# Substitutions in a minibinder against a Thalassotalea universal stress protein

The target is a nucleotide-binding universal stress protein of the UspA family, from Thalassotalea.

Target sequence: MAKQLYVVGVDGSEWSKRAVNRAISLAAETGADVNLVYAYEYTSGNPLATKGIIPDSVDKVAEEKNIIDTILQPMVESAATPSVKASCVVLWGEPVEKIHYYVKETKASMLFVGRRGRSRIADLVLGSVANKLAHYSGIPVVLVP

Starting binder sequence: MVKVYVEEDEDGDPYLKIEKEDGKVKTIELIINKNKEIIAEDEDFDPIIVFASGNKEKGLEAVKLVVKHIVKEKEEEEEEEEQ

The two are predicted to dock like this:
């Protein structure tokens, strides 16, 4: 039968690490695969943009590699067991929108997020963003303290 | 083997019934609020919060799964310490 998939929203915080650890540890018992997902949002808050210098393009390949190498892959290596397939994924855009779409497209069975992340993922618990994810995803969202 | 069940008390309020490997039984009260959050609170672990995403049954199953896992981890840690 189809293998279950857990998605973990990651922002590099200690709470993201705990969420990754919880998801992978559970997956070892349930046989699920795990995808660590980092949503990179490029915004006009870039210092170059405020000085009137707007880059024509961002080197997405280099940025994705940096995020995987410095944030995602170390969490996989720290938490992974031989029996759990854990993958690293970088999305480009607004975190709630992109994670919601990703969860839907991959048919993930659960989403794990840290409670006190450093970014908009932390705000999911307290605002309309969390309600949108919970309302539209159709899957449980586990908050890991 | 640890077993976890969702049951309802006399008032219809849900709780978790946990049967540990040693046969001891523990209960954990569930709080289900208007925001579709299901909260399991206990003195032995940090609160577990699950957004049910408009599906109470899937949310309860997720809570059961996570609680079962945490209880199993704690029992395994205790056994290793005792030898």
């Amino acid at each position: 039968m189809a293998k279950q998939l857990y998605v973990v929203g990651v922002d590099g915080s200690e709470w993201s690490k705990r969420a990754v650890n919880r998801a992978i540890s559970l997956a070892a018992e349930t046989g699920a695969d795990v995808n660590l997902v980092y949503a990179y949002e490029y915004t006009s808050g870039n210092p170059l943009a405020t000085k009137g210098i707007i880059p024509d393009s961002v080197d997405k390949v280099a940025e994705e590699k940096n995020i995987i190498d410095t944030i995602l892959q170390p969490m996989v290596e720290s938490a992974a067991t031989p029996s759990v397939k854990a993958s690293c994924v970088v999305l480009w855009g607004e975190p709630v929108e992109k994670i919601h779409y990703y969860v839907k497209e991959t048919k993930a069975s659960m989403l794990f997020v840290g409670r006190r992340g450093r970014s908009r993922i932390a705000d999911l618990v307290l605002g309309s963003v969390a309600n949108k994810l919970a309302h539209y995803s159709g899957i449980p969202v586990v908050l890991v303290p | 083997m640890v077993k976890v069940y969702v049951e309802e008390d006399e008032d219809g309020d849900p709780y978790l019934k946990i049967e540990k490997e040693d046969g001891k039984v523990k209960t954990i009260e569930l709080i289900i609020n208007k925001n579709k959050e299901i909260i399991a609170e206990d003195e032995d672990f940090d609160p577990i919060i699950v957004f049910a995403s408009g599906n109470k049954e899937k949310g309860l199953e997720a809570v059961k799964l996570v609680v079962k896992h945490i209880v199993k981890e704690k029992e395994e840690e205790e056994e290793e310490e005792e030898q």

All structures and effects on binding described here are computed predictions, not measurements.

## 1. Thr27 to Glu and Lys74 to Ile

With binder Thr27 changed to Glu and Lys74 to Ile, the predicted interaction is essentially undisturbed. Position 27 lies in the binder's third strand and position 74 in its helix, and neither makes steady contact with the target before or after. This probably explains why adding a negative charge and removing a positive one matter so little. The starting design remains the baseline, the best design so far, on which each new one is built.

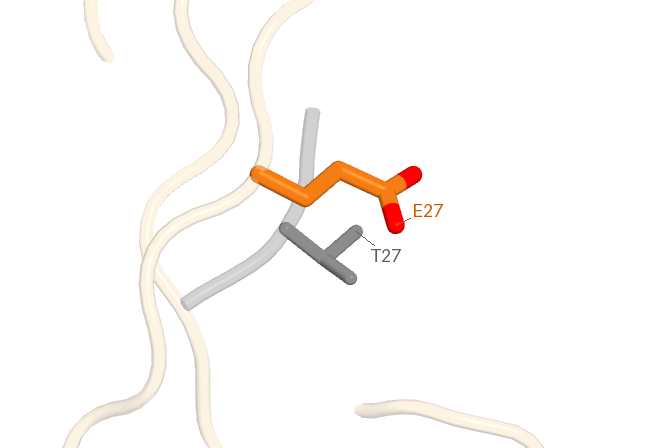
Binder Thr27 to Glu, with no target residue near enough to draw; close-ups show the old side chain in gray, the new one in orange and target residues in blue. Throughout, dashed lines are the polar contacts of just the one model drawn; the text goes by what most predictions agree on, which may be fewer bonds.

## 2. Asn33 to Asp

Asn33 to Asp, when placed in the baseline, leaves predicted binding about where it was. This position in the binder's fourth strand has no steady target contact as either residue. Asp keeps the shape of Asn and adds a charge, but that charge finds no partner on the target. The substitution is not kept.

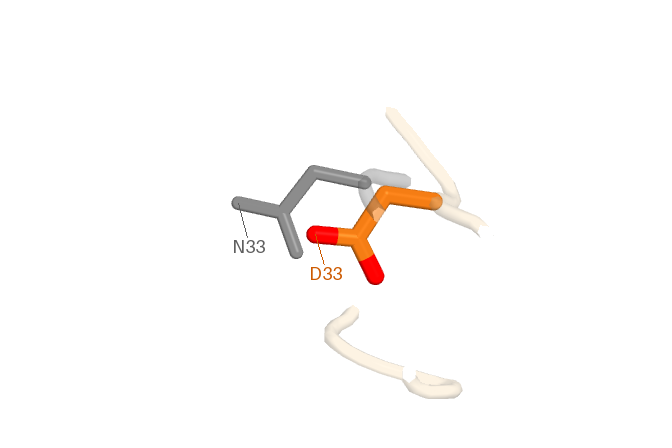
Binder Asn33 to Asp, with no target residue close enough to appear.

## 3. Leu65 to Tyr

For Leu65 to Tyr, predicted affinity is greatly diminished relative to the baseline. Leu65, in the binder's helix, rests against Leu26 and Thr30 of a target helix. With Tyr, the complex cannot be modelled with confidence, so there are no reliable new contacts to inspect. A plausible inference is that the long, rigid ring and its hydroxyl do not fit where the two helices meet. Leu65 stays.

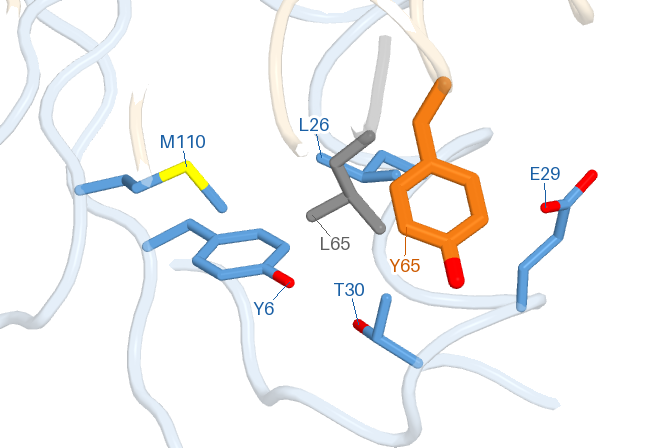
Binder Leu65 to Tyr, with target Tyr6, Leu26, Glu29, Thr30 and Met110.

## 4. Ser53 to Lys and Val66 to Ile

With Ser53 to Lys and Val66 to Ile introduced, the binder's computed affinity holds roughly steady. Ser53, in a binder loop, hydrogen-bonds to the backbone of target Ala134 and Ile139 and lies against Gly138 and Ile139. The longer Lys gives up those contacts and leans on target His135.

In the binder's helix, Val66 only grazes target Arg22 and Val142, whereas Ile, one carbon larger, packs against Val142. A loss in the loop may be offset by a gain in the helix, or both changes may be minor. Neither is carried forward.

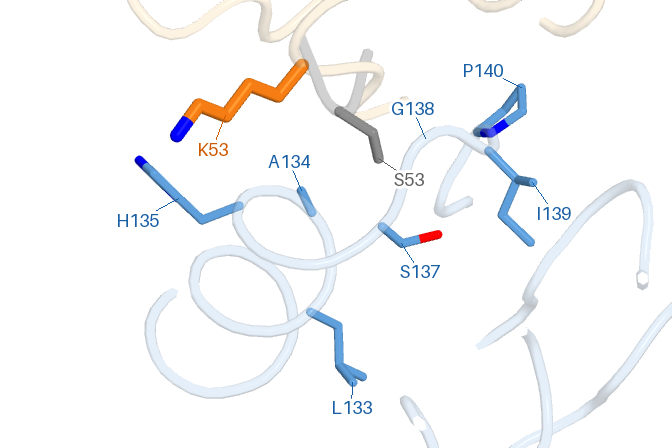
Binder Ser53 to Lys, near target Ala134, His135, Gly138 and Ile139.

## 5. Leu65 to Val

The Leu65 to Val mutant is predicted to bind the target about as well as the baseline does. The shorter side chain still reaches target Leu26 but loses Thr30. Elsewhere, binder Phe51 picks up target Leu126, while binder His69 packs against target Arg22 and binder Glu73 forms a salt bridge with it.

Taken with the Tyr design, this suggests that position 65 tolerates a smaller aliphatic residue much more readily than a bulky aromatic one. The extra contacts bring no net predicted gain, and the baseline keeps Leu.

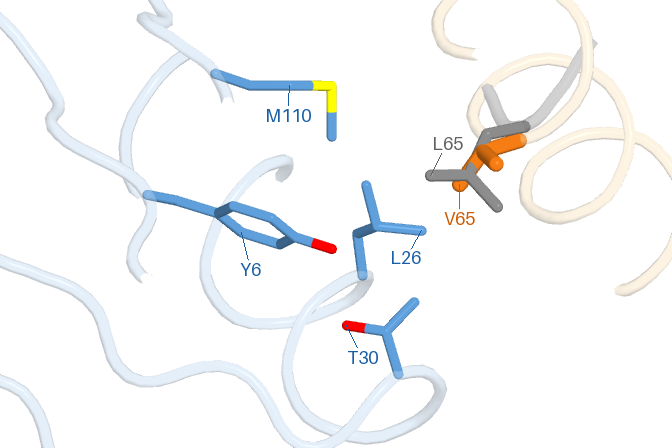
Binder Leu65 to Val, with target Tyr6, Leu26, Thr30 and Met110.

## 6. Val50 to Ile and Phe51 to Glu

The modelled interaction between the target and the variant carrying Val50 to Ile and Phe51 to Glu is largely unaffected. Both positions lie in the binder's sixth strand, which pairs with a target strand. Ile50 covers target Pro140 and Val142 just as Val does.

Phe51 packs against target Ala134 and Leu143, whereas Glu lies against Ala130 and Asn131 and hydrogen-bonds to Asn131. The backbone hydrogen bond from position 51 to target Val141 survives. That bond needs no particular side chain, which may help explain why such a different residue is tolerated. Neither substitution is adopted.

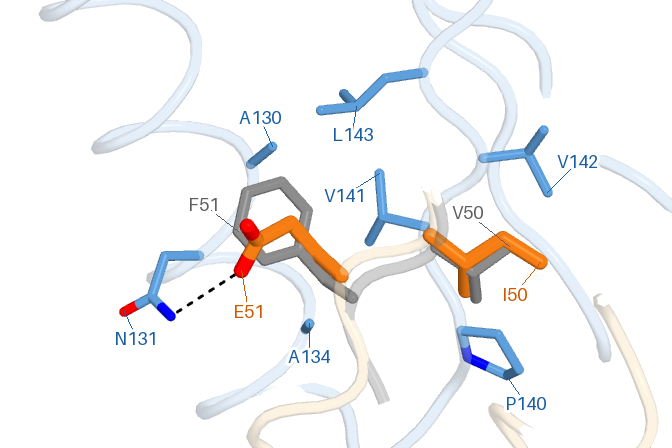
Binder Val50 to Ile and Phe51 to Glu, with target Ala130, Asn131, Ala134 and Pro140 through Leu143.

## 7. Ile70 to Gln

Changing Ile70 to Gln severely undermines the predicted interaction. Ile70, in the binder's helix, packs against target Arg22, and the Gln design yields no trustworthy arrangement of the complex. Although Arg ends in a charge, its stem offers a nonpolar surface that a compact hydrophobic residue can cover. Polar Gln may do this poorly, or it may unsettle the binder's own packing. Ile70 is retained.

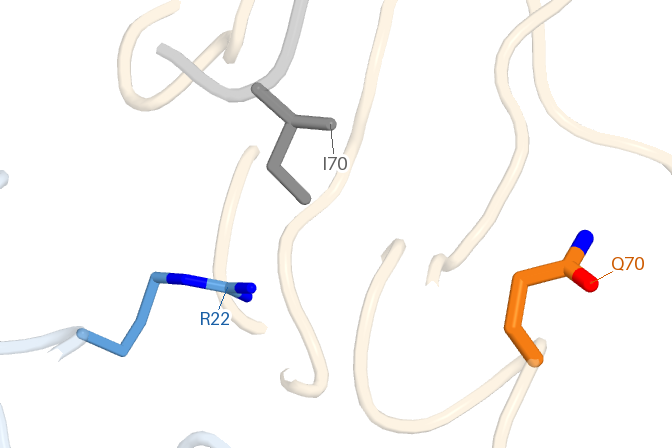
Binder Ile70 to Gln beside target Arg22, with the variant overlaid on the earlier design's pose.

## 8. Glu73 to Gln

Placing Glu73 to Gln in the baseline leaves computed binding much as it was. Glu73, further along the binder's helix, hydrogen-bonds to target Ser25, and Gln preserves that bond. A Ser hydroxyl can pair with either an acid or an amide, so the negative charge appears dispensable here. The baseline is unchanged.

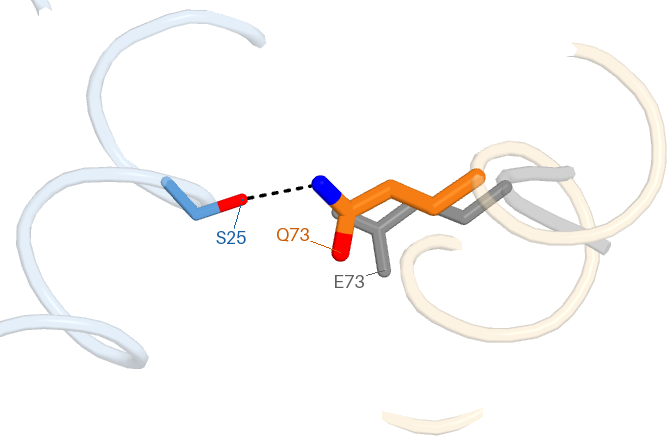
Binder Glu73 to Gln, with target Ser25.

## 9. Glu73 to His

With Glu73 to His, predicted affinity stays near that of the baseline. His loses the hydrogen bond to target Ser25 and makes no steady contact in its place. The bond itself therefore seems to contribute little, as is common where water can readily replace a polar partner. Glu73 remains.

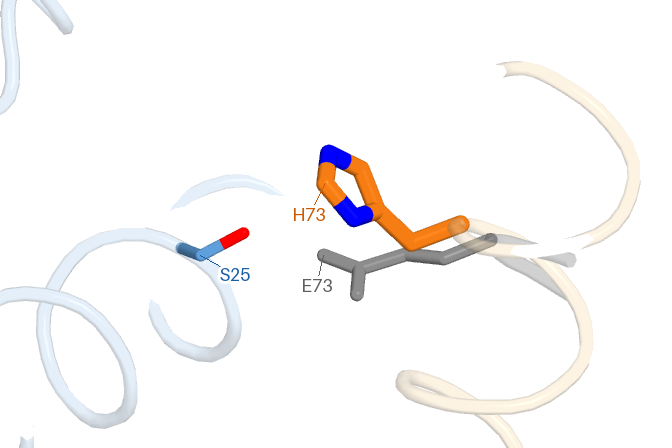
Binder Glu73 to His, with target Ser25.

## 10. Lys58 to Arg and Glu73 to Lys

When Lys58 to Arg and Glu73 to Lys are introduced together, expected affinity hardly moves. Lys58, in the binder's helix, rests on target Pro140. Arg keeps that contact, extends to Ile139 and hydrogen-bonds to the backbone of Gly138, an interaction that suits its guanidinium group.

Lys73 only brushes target Ser25. Since Gln and His are also tolerated, position 73 looks permissive, although this pair could hide small opposing effects. Neither substitution is kept.

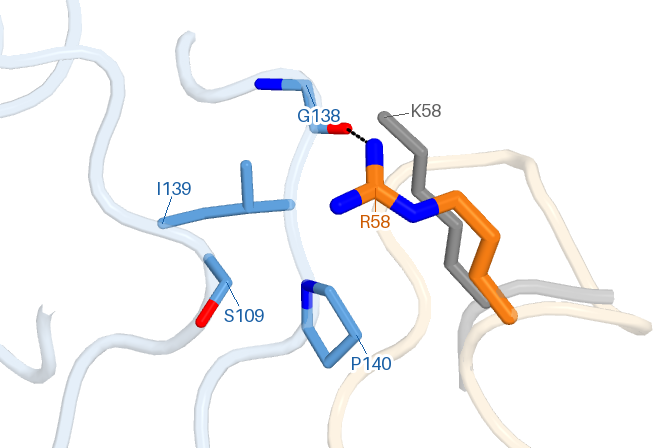
Binder Lys58 to Arg, with target Ser109, Gly138, Ile139 and Pro140.

## 11. Phe51 to Trp and Ala62 to Ile

The mutant with Phe51 to Trp and Ala62 to Ile is expected to bind far less avidly than the baseline. In the baseline, binder Phe51 sits against target Ala134 and Leu143, and Ala62 in the binder's helix touches target Pro140. With both enlarged, no dependable complex emerges.

Crowding is a reasonable guess: Trp may be too wide for its site, or branched Ile may hold the helix away from Pro140. Neither substitution is tested alone, so the loss cannot be assigned to one. Both are discarded.

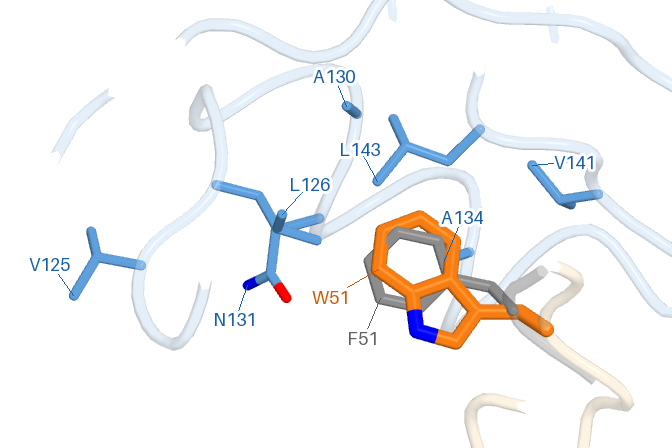
Binder Phe51 to Trp, among target residues including Ala130, Asn131, Ala134, Val141 and Leu143.

## 12. His69 to Thr

The predicted interaction between the target and the His69 to Thr variant benefits. His69, in the binder's helix, hydrogen-bonds to target Ser25 and Glu29 and packs against both, as well as Leu26. Thr keeps the packing on Ser25 and Leu26, lets go of Glu29 and hydrogen-bonds to target Arg22 instead.

Other contacts shift too. Binder Val66 now packs against Arg22, binder Glu73 forms a salt bridge with it, and binder Ile48 meets target Pro145, while binder Phe51 loses target Ala134. The smaller residue may let the helices settle together more closely, with its hydroxyl helping to hold Arg22. The Glu73 salt bridge is unlikely to be the whole explanation, since it also appears with Val65 without a gain. This design becomes the baseline.

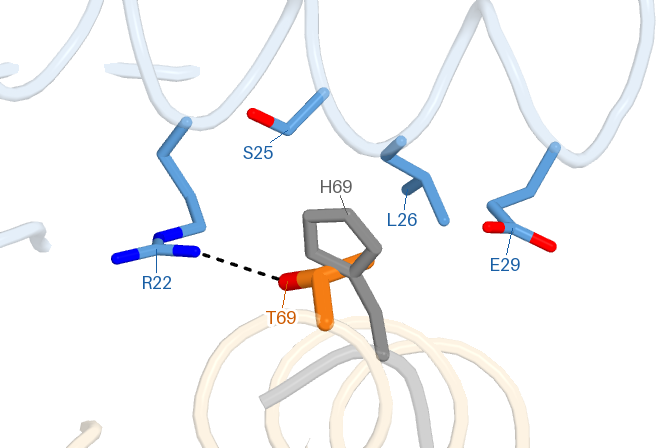
Binder His69 to Thr, with target Arg22, Ser25, Leu26 and Glu29.

## 13. Ile49 to Glu

Changing Ile49 to Glu reinforces the modelled interaction. Ile49, in the binder's sixth strand, packs against target Leu143 and shares a backbone hydrogen bond with it. Glu preserves both and adds a salt bridge to Arg115 in a target loop. The site seems to suit a side chain with a carbon stem for Leu143 and a polar tip beyond it. Glu49 joins Thr69 in the baseline.

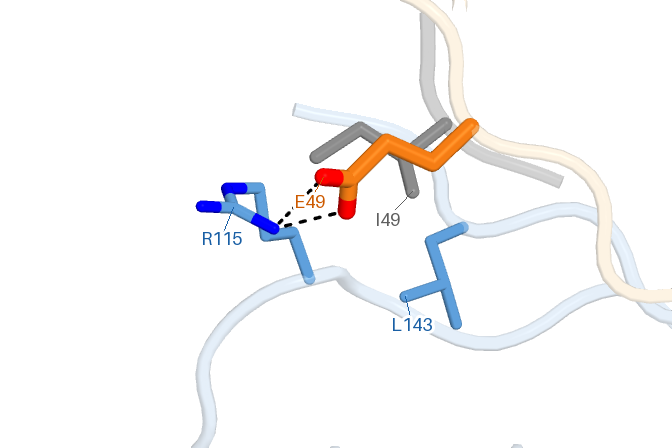
Binder Ile49 to Glu, with target Arg115 and Leu143.

## 14. Glu49 to Arg

Glu49 to Arg, when placed in the new baseline, leaves predicted binding about the same. Arg keeps the backbone bond and packing with target Leu143, but the salt bridge to target Arg115 is gone.

If that bridge alone explained the previous gain, reversing the charge should erase it. What Glu and Arg share is a flexible, unbranched stem and a charged end, which may suit this site better than Ile. The contacts do not settle the question. Glu49 stays.

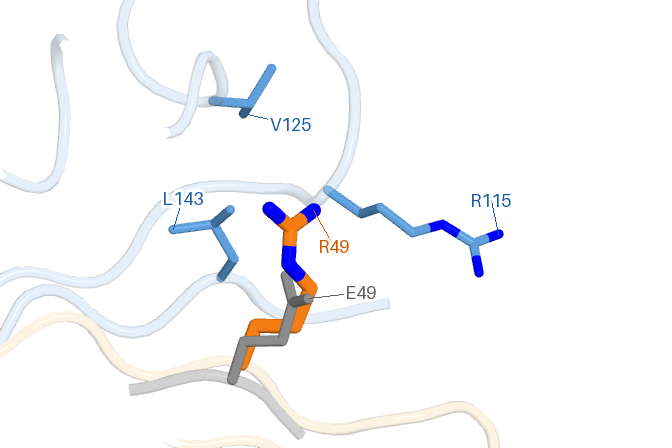
Binder Glu49 to Arg, with target Arg115, Val125 and Leu143.

## 15. Ile70 to Trp and Lys72 to Arg

For Ile70 to Trp combined with Lys72 to Arg, predicted affinity is diminished relative to the baseline. In the binder's helix, Trp70 makes only glancing contact with target Arg22, where Ile packs against it. Arg72 packs against target Glu29 and forms a salt bridge with it, just as Lys does.

The altered contact and the earlier Gln result make position 70 the likelier cause, though the pair does not isolate it. Shape may matter there as much as hydrophobicity. Neither substitution is retained from this design.

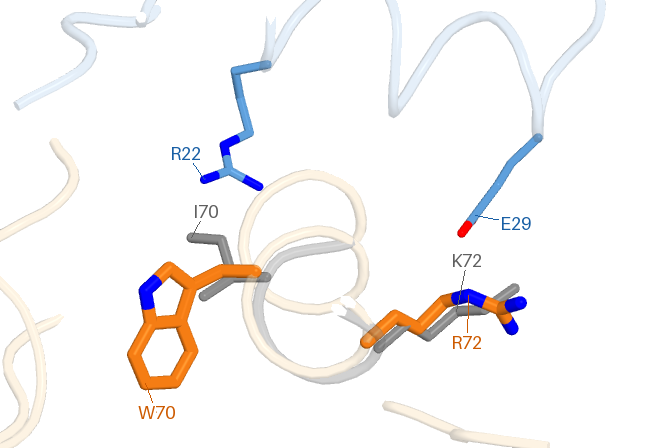
Binder Ile70 to Trp and Lys72 to Arg, with target Arg22 and Glu29.

## 16. Lys68 to Arg and Lys72 to Arg

With Lys68 to Arg and Lys72 to Arg introduced, the binder's predicted affinity rises. Lys68 has no steady target contact, but Arg68 forms a salt bridge with target Glu29. Arg72, one helical turn away, maintains the packing and salt bridge that Lys makes with the same residue.

Arg reaches slightly farther than Lys and spreads its charge over a flat group well suited to a carboxylate. The new bridge is a plausible source of the gain, but neither substitution is tested alone. Both are carried forward.

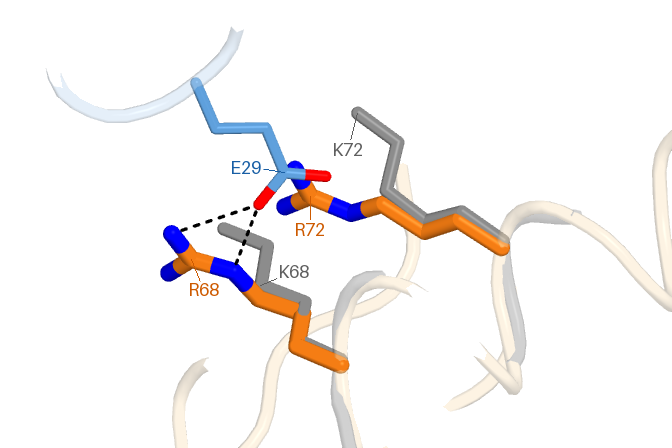
Binder Lys68 to Arg and Lys72 to Arg, with target Glu29.

## The resulting binder

The best design combines Ile49 to Glu, Lys68 to Arg, His69 to Thr and Lys72 to Arg. It is predicted to bind far better than the starting design, with a confidently modelled interface.

Final binder sequence: MVKVYVEEDEDGDPYLKIEKEDGKVKTIELIINKNKEIIAEDEDFDPIEVFASGNKEKGLEAVKLVVRTIVREKEEEEEEEEQ

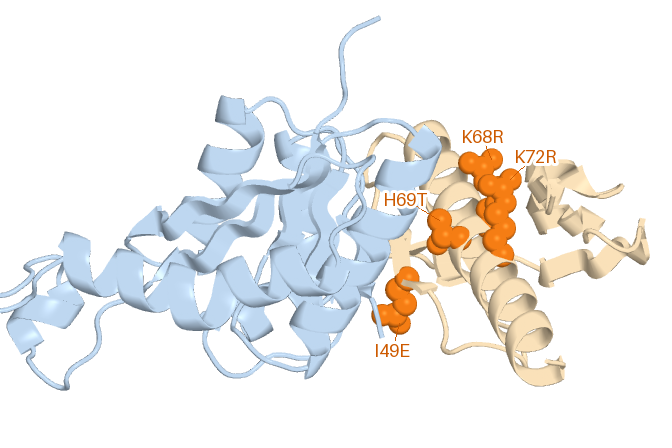
The whole final complex, with the target in pale blue, the binder in pale orange and side chains that differ from the start as orange spheres.

## What this target wants from a binder

The predictions favor a strand and a helix working together. Binder positions 49 and 51 make backbone hydrogen bonds to target Leu143 and Val141, while binder Val50 covers target Val142 and binder Asp46 and Ile48 meet target Pro145. Position 49 does better with a long, charged side chain of either sign than with Ile. Position 51 accommodates Phe, or Glu when accompanied by Ile50.

Along the binder's helix, the predictions favor Leu or Val at 65 against target Leu26, small, polar Thr at 69 near target Arg22 and Ser25, and Ile at 70 against Arg22. Arg at both 68 and 72 suits target Glu29. Position 73 appears permissive, and the substitutions tried away from the interface offer no predicted gain.

The main things to avoid, by these predictions, are Tyr at 65, Gln and probably Trp at 70, and Trp51 combined with Ile62.